Mutations in a Minibinder Against the Flagellar Chaperone FliS

The binder covered a broad, mostly helical surface of FliS, a flagellar secretion chaperone from Gammaproteobacteria. Leucine, isoleucine and tryptophan side chains gave much of this surface a nonpolar character, with charged and polar groups around them and short loops between the helices.

The target sequence, possibly a single domain of the protein: MVRGVAAYKKVGNQSAAEFASPHRLIQMLLEGALEKMVIAKGLMERNDIQGKGENISWAIRIIGGLQASLDGDKGGEVAETLGSLYTFVVEHLAKANADNDTKKIDECITIIRNIKEGWDGISEEAEKLNNQQAQGAE

The starting binder, a three-helix chain of 66 residues: DKEKEFFKQLNDYKLALFALIKAKKENGGNSPEVKKALKEFVEDQKKFNEAREDFGPEEFTEKFLQ

Folding the sequences together gives this model.
Amino acid sequence: MVRGVAAYKKVGNQSAAEFASPHRLIQMLLEGALEKMVIAKGLMERNDIQGKGENISWAIRIIGGLQASLDGDKGGEVAETLGSLYTFVVEHLAKANADNDTKKIDECITIIRNIKEGWDGISEEAEKLNNQQAQGAE
Amino acid sequence: DKEKEFFKQLNDYKLALFALIKAKKENGGNSPEVKKALKEFVEDQKKFNEAREDFGPEEFTEKFLQ
Repeated sequence: MVRGVAAYKKVGNQSAAEFASPHRLIQMLLEGALEKMVIAKGLMERNDIQGKGENISWAIRIIGGLQASLDGDKGGEVAETLGSLYTFVVEHLAKANADNDTKKIDECITIIRNIKEGWDGISEEAEKLNNQQAQGAE
Repeated sequence: DKEKEFFKQLNDYKLALFALIKAKKENGGNSPEVKKALKEFVEDQKKFNEAREDFGPEEFTEKFLQ
């Protein structure tokens, strides 16, 4: 009986990603990166070298994905600023991992949280536009 | 590769959304700038929806949201 609820939660998570707006998908990625950084900080404090390395690598992979197409000539000042912040975070996380330095992780968490706060601030407009697309508004 | 294309289109969507919101703030809802930004946003949203057909929610969740 209770085990059926756990199976529905797994299907619900996949369904949430399937039906998420692109705006919500970016929120989920930022939330995931933050979660991995927080976990890595705690594991670093417990001297779990393998565990913190795995979680830092996971966060770098997420942020690297968000960084990938922001490099180059596209997108103006916003793209340049976001690209620089993501590049710094990836490099800073790698240094935090090598140095076992929780302060560097905290600095990265602050940067990503600030980016997420700005992204969350436009969620209402983004969801309106997503719904207009579904109703054939071109 | 389909993961790389997924992120390219997701990031293009992000930039198009910022441009549209900026255009609305600076120029008003009926301006040529907003109409151009809206057209680009709609095109980028469509391209992303096509890209996520190839890199689906099971793979996305497994790789990035465990």

Every structure and binding outcome described here was computed, and none was measured. Each variant was built on the working design, the best one so far, and compared with it. Mutated positions always belong to the binder.

1. Changing Tyr13 to Trp and Arg52 to Ala brought a large predicted loss. In helix 1, the larger indole touched the same target residues as the tyrosine had: Pro22, His23 and Trp119. In helix 2, Arg52 had hydrogen-bonded to the backbone of the target's Ala20, whereas alanine made no lasting contact. That missing bond was a plausible cause, although the extra bulk at position 13 may have contributed. The starting binder remained the working design.

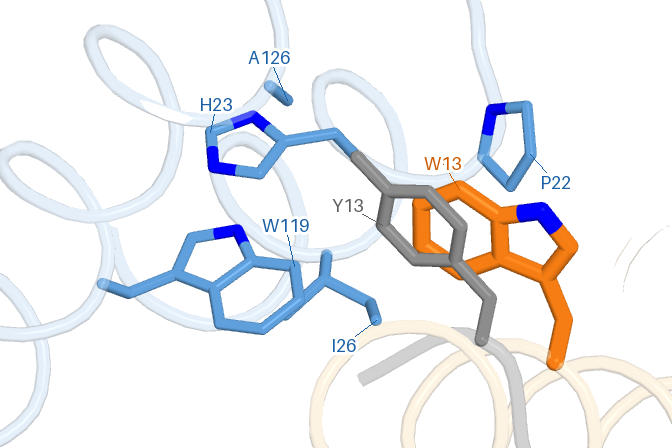
Tyr13 to Trp beside the target's Pro22, His23, Ile26, Trp119 and Ala126, with the old side chain gray, the new one orange and target residues blue. Here and below, any dashes link polar atoms that lie close in one sampled model; a bond that most other predictions lack is treated as absent in the text.

2. With Ile21 to Lys and Val42 to Ala, predicted affinity decreased. The lysine, in helix 1, still lay against the target's Ile122 and Glu125 and added a salt bridge to the latter. Position 42 in helix 2 only grazed the target's Gln133 in either form. Exposed ion pairs often contribute little, and this one may not have compensated for removing a branched hydrophobic side chain. Neither mutation was kept.

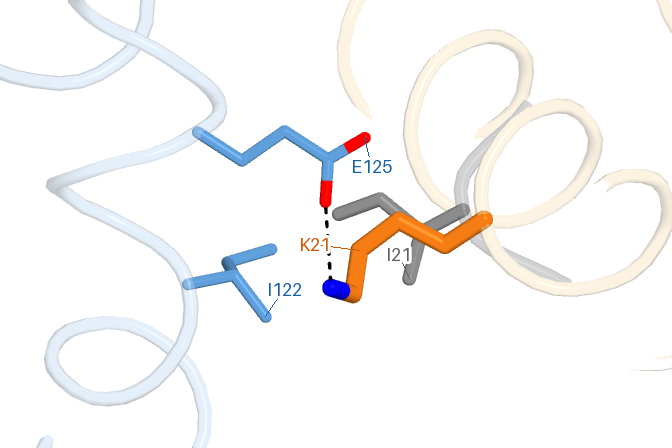
Ile21 to Lys, shown with Ile122 and Glu125 of the target.

3. The variant carrying Phe41 to Tyr and Phe64 to Tyr was predicted to bind more tightly. Tyr41 in helix 2 still rested on the target's Leu129. Tyr64 in helix 3 retained the packing against the target's Leu29, Arg61 and Ile62, along with a backbone hydrogen bond to Trp58. Elsewhere, binder Asp12 reached the target's Lys74, and the target's Leu29 gained binder Leu65 as a neighbor while losing Phe7. Hydroxyl groups can suit partly exposed rings, but neither made a new bond to the target, so the contacts left the gain largely unexplained. This became the working design.

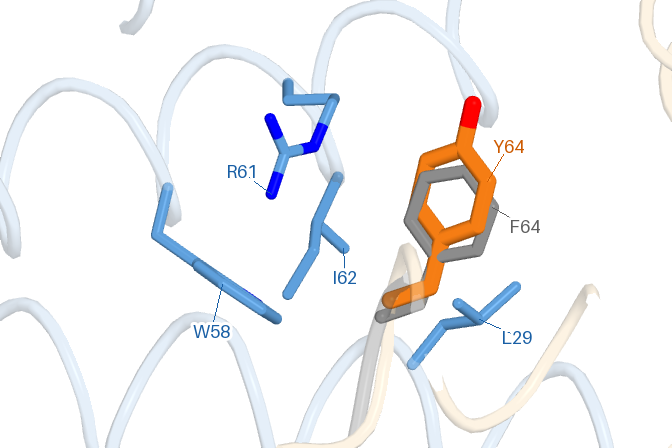
Phe64 to Tyr among the target's Leu29, Trp58, Arg61 and Ile62.

4. Four mutations, Phe7 to Trp, Val42 to Glu, Gln45 to Asn and Asn49 to Gln, were together predicted to stabilize the complex. In helix 1, Phe7 had been touching only the target's Gly65, while tryptophan spanned Leu29, Gly65 and Leu66. Glycine leaves room on a helix surface for such a broad ring. In helix 2, Glu42 added a backbone hydrogen bond with the target's Gln133, and Asn45 bonded to both Asn130 and Gln133, where glutamine had bonded only to Asn130. Gln49 made only glancing contact. Wider packing and added polar bonds could each have helped, and all four mutations were carried forward.

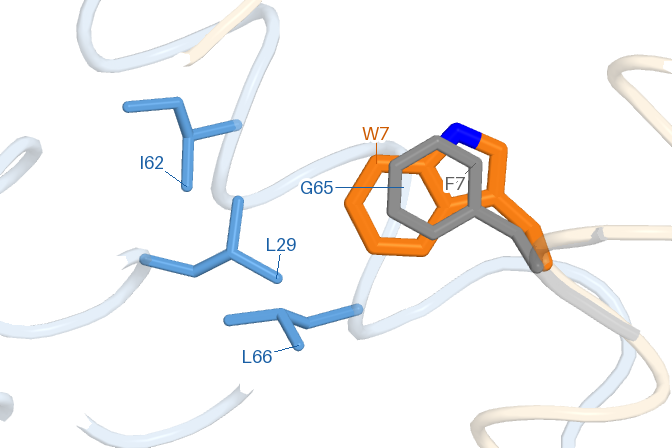
Phe7 to Trp against the target's Leu29, Ile62, Gly65 and Leu66.

5. A large predicted loss followed Leu10 to Val, Gln49 to Lys, Thr61 to Asp and Tyr64 to Glu. The shorter Val10 in helix 1 held the target's Ile26 but no longer reached Pro22. In helix 3, Asp61 gave up the threonine's contacts with the target's Asn13 and Gln14. Glu64 formed a salt bridge with the target's Arg61 but lost Ile62 and the backbone bond to Trp58. Lys49 did gain a hydrogen bond to the target's Asn130, yet the new polar interactions seemed a poor exchange for the packing. The variant was discarded.

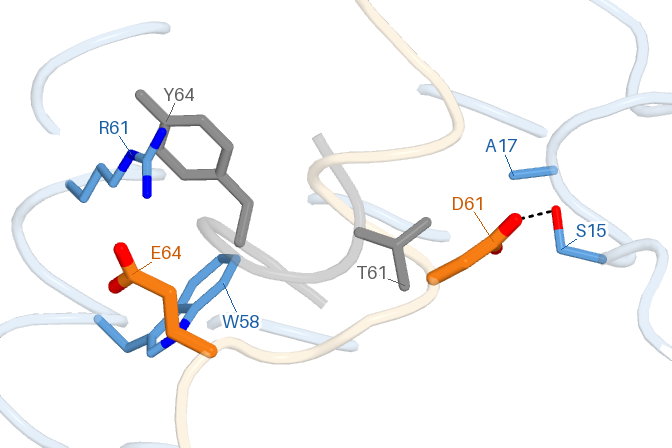
Tyr64 to Glu and Thr61 to Asp near the target's Ser15, Ala17, Trp58 and Arg61, with the old binder laid onto the new pose.

6. Predicted affinity decreased sharply with Asn11 to Pro and Ile21 to Val. From helix 1, Asn11 had hydrogen-bonded to the target backbone at Gly65, Leu66 and Ala68, where a helix gives way to a loop. Proline merely touched the target's Ser69 and Leu70; it has no hydrogen to donate and also tends to distort helices. The smaller Val21 scarcely reached the target's Ile122 and Glu125. Both changes could have contributed, and neither was retained.

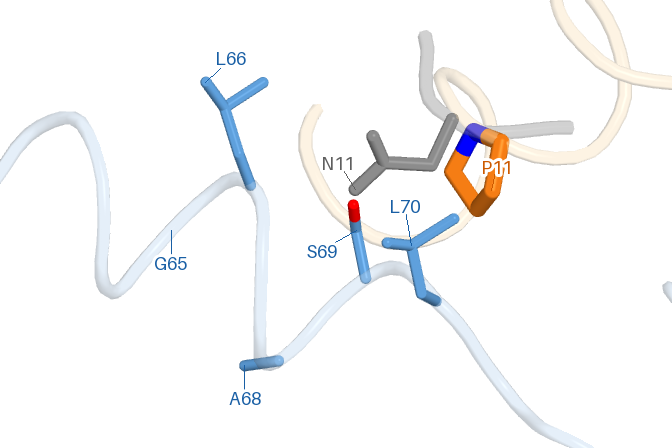
Asn11 to Pro beside the target's Gly65, Leu66, Ala68, Ser69 and Leu70.

7. Asn11 to Pro, now paired with Lys63 to Arg, was predicted to destabilize the complex severely. No reliable binding arrangement emerged, so the new contacts could not be read, including whether position 63 in helix 3 kept its backbone bond with the target's Arg61. Because lysine to arginine is conservative and the proline was shared with the previous variant, suspicion fell mainly on position 11. The working design was unchanged.

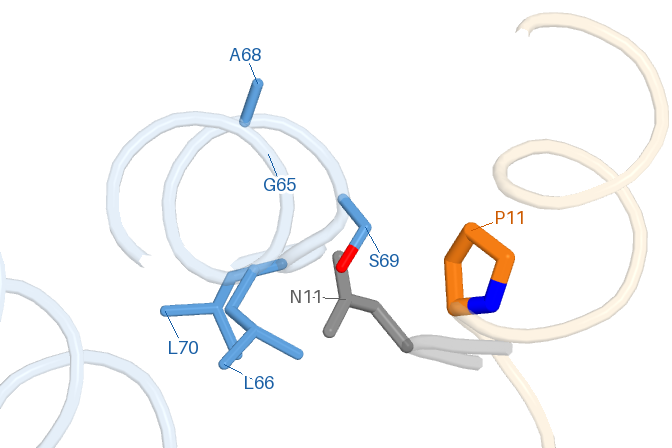
Asn11 to Pro in this variant, drawn with Gly65, Leu66, Ala68, Ser69 and Leu70 of the target.

8. The variant with Phe48 to Asp and Gln66 to Ile was predicted to bind much more weakly. Phe48 in helix 2 had covered the target's Pro22 and Leu25, while aspartate reached only Pro22 and placed a charge against a nonpolar patch, probably at a cost in hydration. At the binder's C terminus, Gln66 had made a backbone hydrogen bond with the target's Lys36 and packed against Trp58. Isoleucine left both for the target's Lys10. The pair was set aside.

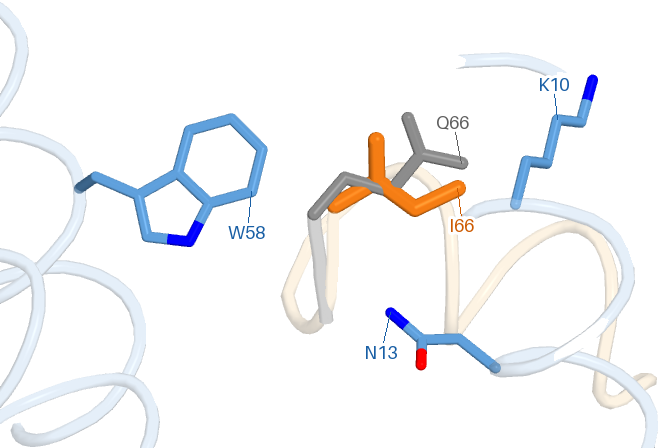
Gln66 to Ile, with the target's Lys10, Asn13 and Trp58.

9. Phe18 to Tyr and Glu42 to Asp left predicted affinity about the same. The ring in helix 1 stayed against the target's Val78, Trp119 and Ile122, apparently with room for a hydroxyl. Asp42 lost the backbone bond and barely reached the target's Gln133, and binder Asn45 lost its bond to the target's Asn130. These polar links therefore seemed dispensable, unless the tyrosine offset their loss. The working design stood.

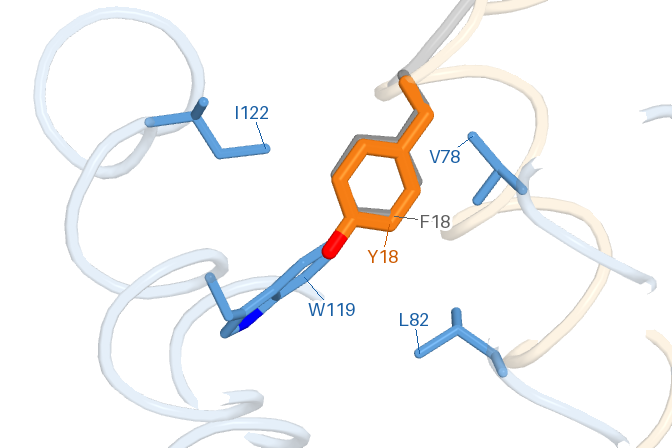
Phe18 to Tyr among the target's Val78, Leu82, Trp119 and Ile122.

10. Combining Leu20 to Ile, Leu38 to Ala, Lys46 to Leu and Lys63 to Glu gave a predicted loss. Ile20 in helix 1 still met the target's Leu129. In helix 2, Ala38 gave up a faint contact with that residue, and position 46 stayed marginal. Glu63 preserved the backbone bond with the target's Arg61. Binder Asn11 lost its bond to the target's Leu66, but such small shifts offered no clear explanation. None of the mutations was adopted.

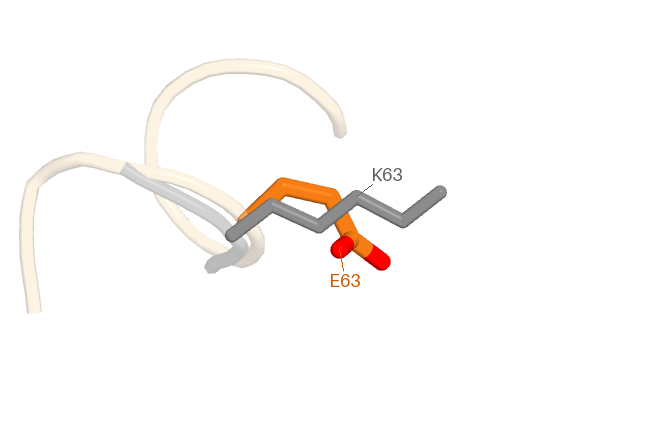
Lys63 to Glu, with no target residue near enough to be drawn.

11. Pro57 to Arg, Lys63 to Glu, Tyr64 to Phe and Gln66 to Leu were predicted to destabilize the complex. In helix 3, Arg57 added a hydrogen bond to the backbone of the target's Glu18, and Glu63 formed a salt bridge with Arg61. However, Phe64 lost touch with the target's Ile62, and Leu66 moved from the target's Lys36 and Trp58 to Lys10 and Gln14. Binder Glu58 also came near the like-charged Glu18. Repulsion and a displaced tail may have outweighed the new bonds, and the variant was dropped.

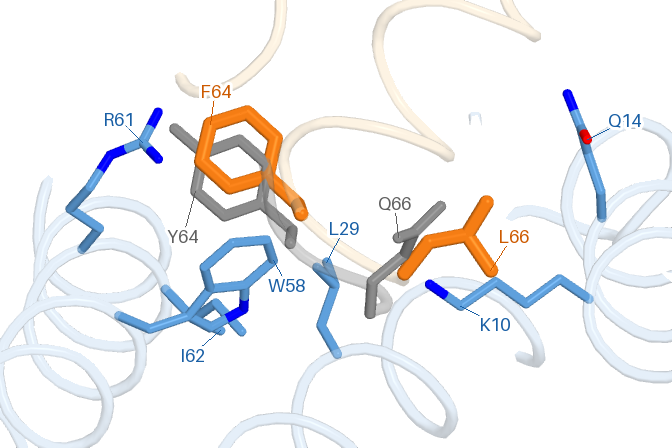
Tyr64 to Phe and Gln66 to Leu, with the target's Lys10, Gln14, Leu29, Trp58, Arg61 and Ile62.

12. Predicted affinity decreased on changing Asn30 to Asp, Asn45 to Lys, Arg52 to Ile and Thr61 to Asn. Position 30, in a loop, stayed clear of the target. Lys45 packed against the target's Pro22 and Gln133 without the asparagine's hydrogen bonds. Ile52 touched the target's Leu25 but could not replace the arginine's bonds to the backbone of Ala17 and Ala20. Asn61 bonded to that Ala17 backbone instead, leaving the target's Asn13 and Gln14. As in the first variant, losing the arginine was a possible cause. The mutations were not kept.

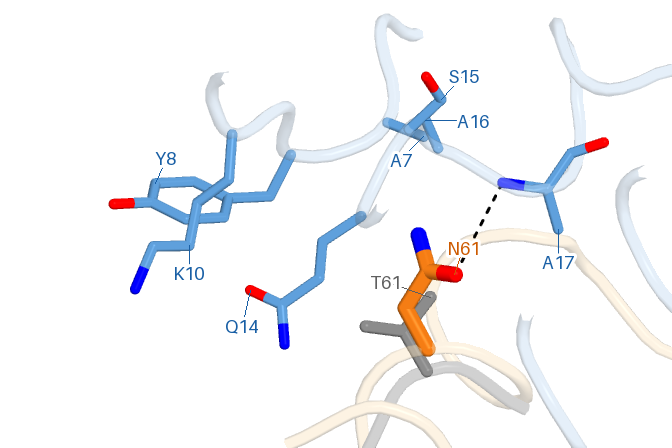
Thr61 to Asn near the target's Ala7, Tyr8, Lys10, Gln14, Ser15, Ala16 and Ala17.

13. Leu15 to Tyr, Leu38 to Ile, Phe48 to Leu and Glu62 to Gln produced no appreciable predicted gain or loss. Tyr15 in helix 1 covered the target's Leu70, Gly75 and Ala79, as leucine had. Positions 38 in helix 2 and 62 in helix 3 remained peripheral. Leu48 lost the target's Leu25 just as aspartate had, which suggested that any penalty from Asp48 reflected its charge more than that missing contact. The working design was retained.

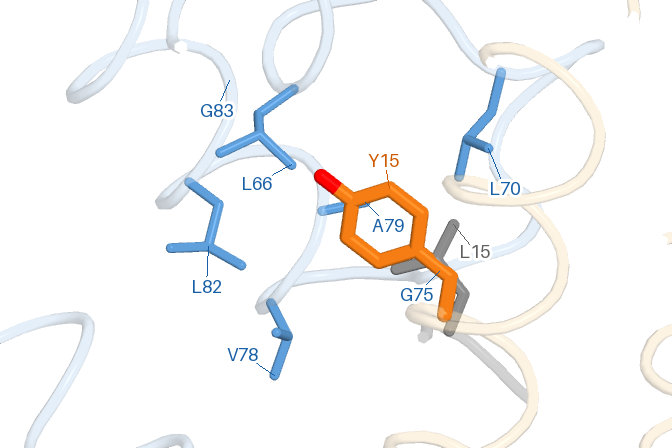
Leu15 to Tyr beside the target's Leu66, Leu70, Gly75, Val78, Ala79, Leu82 and Gly83.

14. The set of Asn11 to Leu, Glu42 to Asp, Arg52 to Gln and Gln66 to Asp was predicted to bind far more weakly. Leu11 packed against the target's Leu66, Ala68 and Leu70 but made none of the asparagine's hydrogen bonds. Since leucine favors helices, this hinted that the proline variants had suffered from more than distortion. Gln52 kept only the bond to the target's Ala20, Asp66 turned to the target's Asn13, and Asp42 lost contact. With several interactions disturbed at once, blame could not be assigned to one. All were discarded.

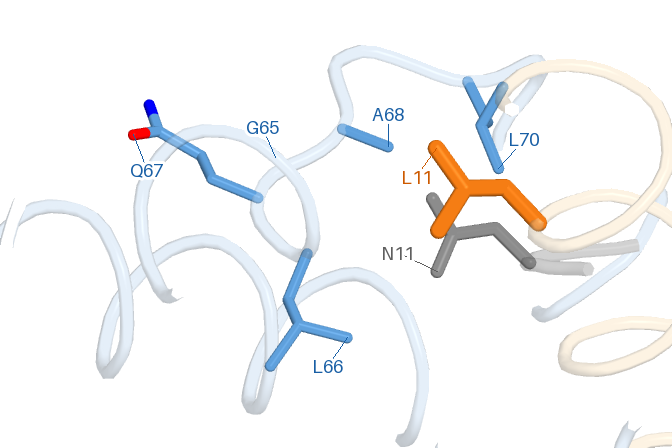
Asn11 to Leu against the target's Gly65, Leu66, Gln67, Ala68 and Leu70.

15. Lys14 to Tyr with Tyr64 to Arg resulted in a large predicted loss. In helix 1, the lysine's flexible chain had lain against the target's Ile26, Leu82 and Trp119. Tyrosine met the same residues, though its rigid ring may have fitted less well. Arg64 made no stable contact, possibly because the target's Arg61 repelled it. Like Glu64, it pointed to a preference for an aromatic ring there. Neither change was carried forward.

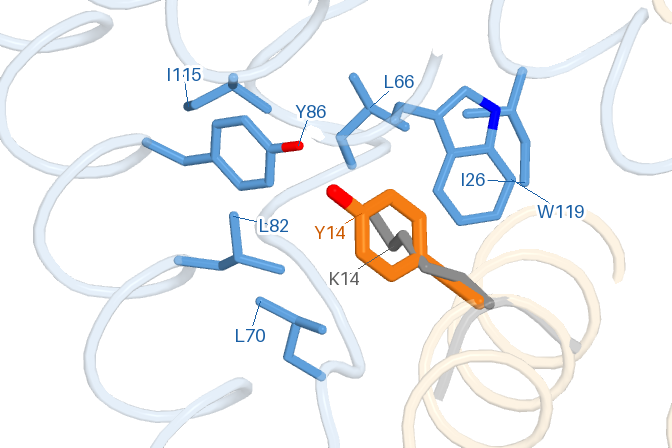
Lys14 to Tyr among the target's Ile26, Leu66, Leu70, Leu82, Tyr86, Ile115 and Trp119.

16. With Leu15 to His and Lys63 to Glu, predicted affinity decreased steeply. His15 still touched the target's Gly75 and Ala79 but lost Leu70. Since tyrosine had been tolerated and had kept that contact, polarity or poorer coverage seemed likelier problems than bulk. Glu63 lost the backbone bond with the target's Arg61 and only brushed Trp58. Every variant containing Glu63 had fared worse, so it too may have contributed. The working design stayed as it was.

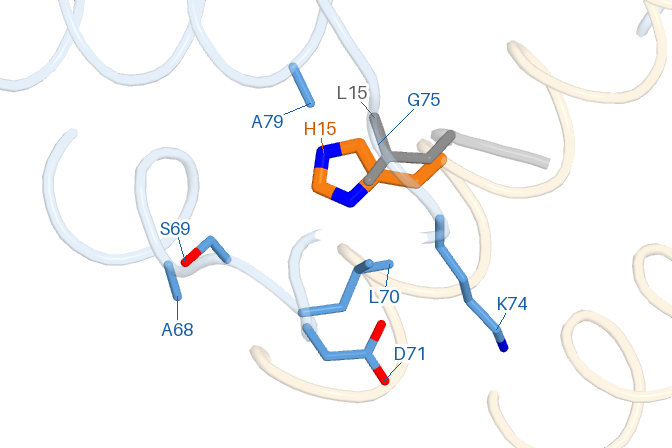
Leu15 to His near the target's Ala68, Ser69, Leu70, Asp71, Lys74, Gly75 and Ala79.

The best design overall was variant 4, which carried Trp7, Tyr41, Glu42, Asn45, Gln49 and Tyr64. It was predicted to bind far more tightly than the starting binder, with a confidently modelled interface.

Its sequence: DKEKEFWKQLNDYKLALFALIKAKKENGGNSPEVKKALKEYEEDNKKFQEAREDFGPEEFTEKYLQ

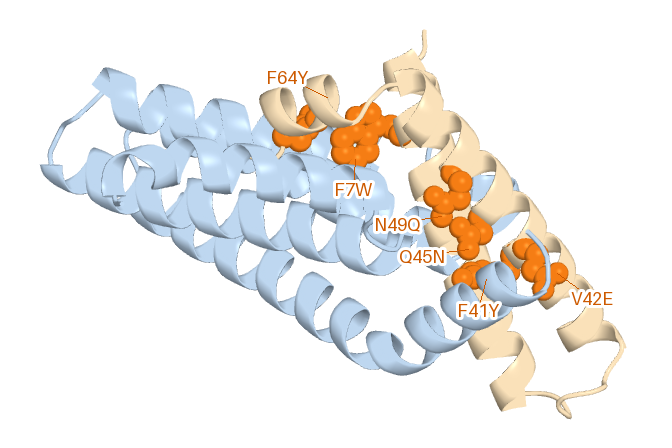
The whole final complex, with the target pale blue, the binder pale orange and the side chains that differ from the start as orange spheres.

The predictions favored a binder whose first helix laid nonpolar surface along FliS: tryptophan at position 7 over the target's Leu29, Gly65 and Leu66, leucine at 10 against Pro22 and Ile26, and Tyr13, Lys14, Leu17 and an aromatic ring at 18 around the target's Trp119. They favored leucine or tyrosine at binder position 15, isoleucine at 21, phenylalanine or leucine at 48, and tyrosine at 41 and 64. Among polar residues, they favored binder Asn11 and Arg52, both bonded to the target backbone, with Lys63 and Gln66 preserved near the C terminus.

Because mutations always came in groups, these preferences remained inferences. The predictions argued against proline or leucine at binder position 11, histidine at 15, aspartate at 48, shorter replacements for Arg52, a charge at 64, and giving up established packing for a new salt bridge.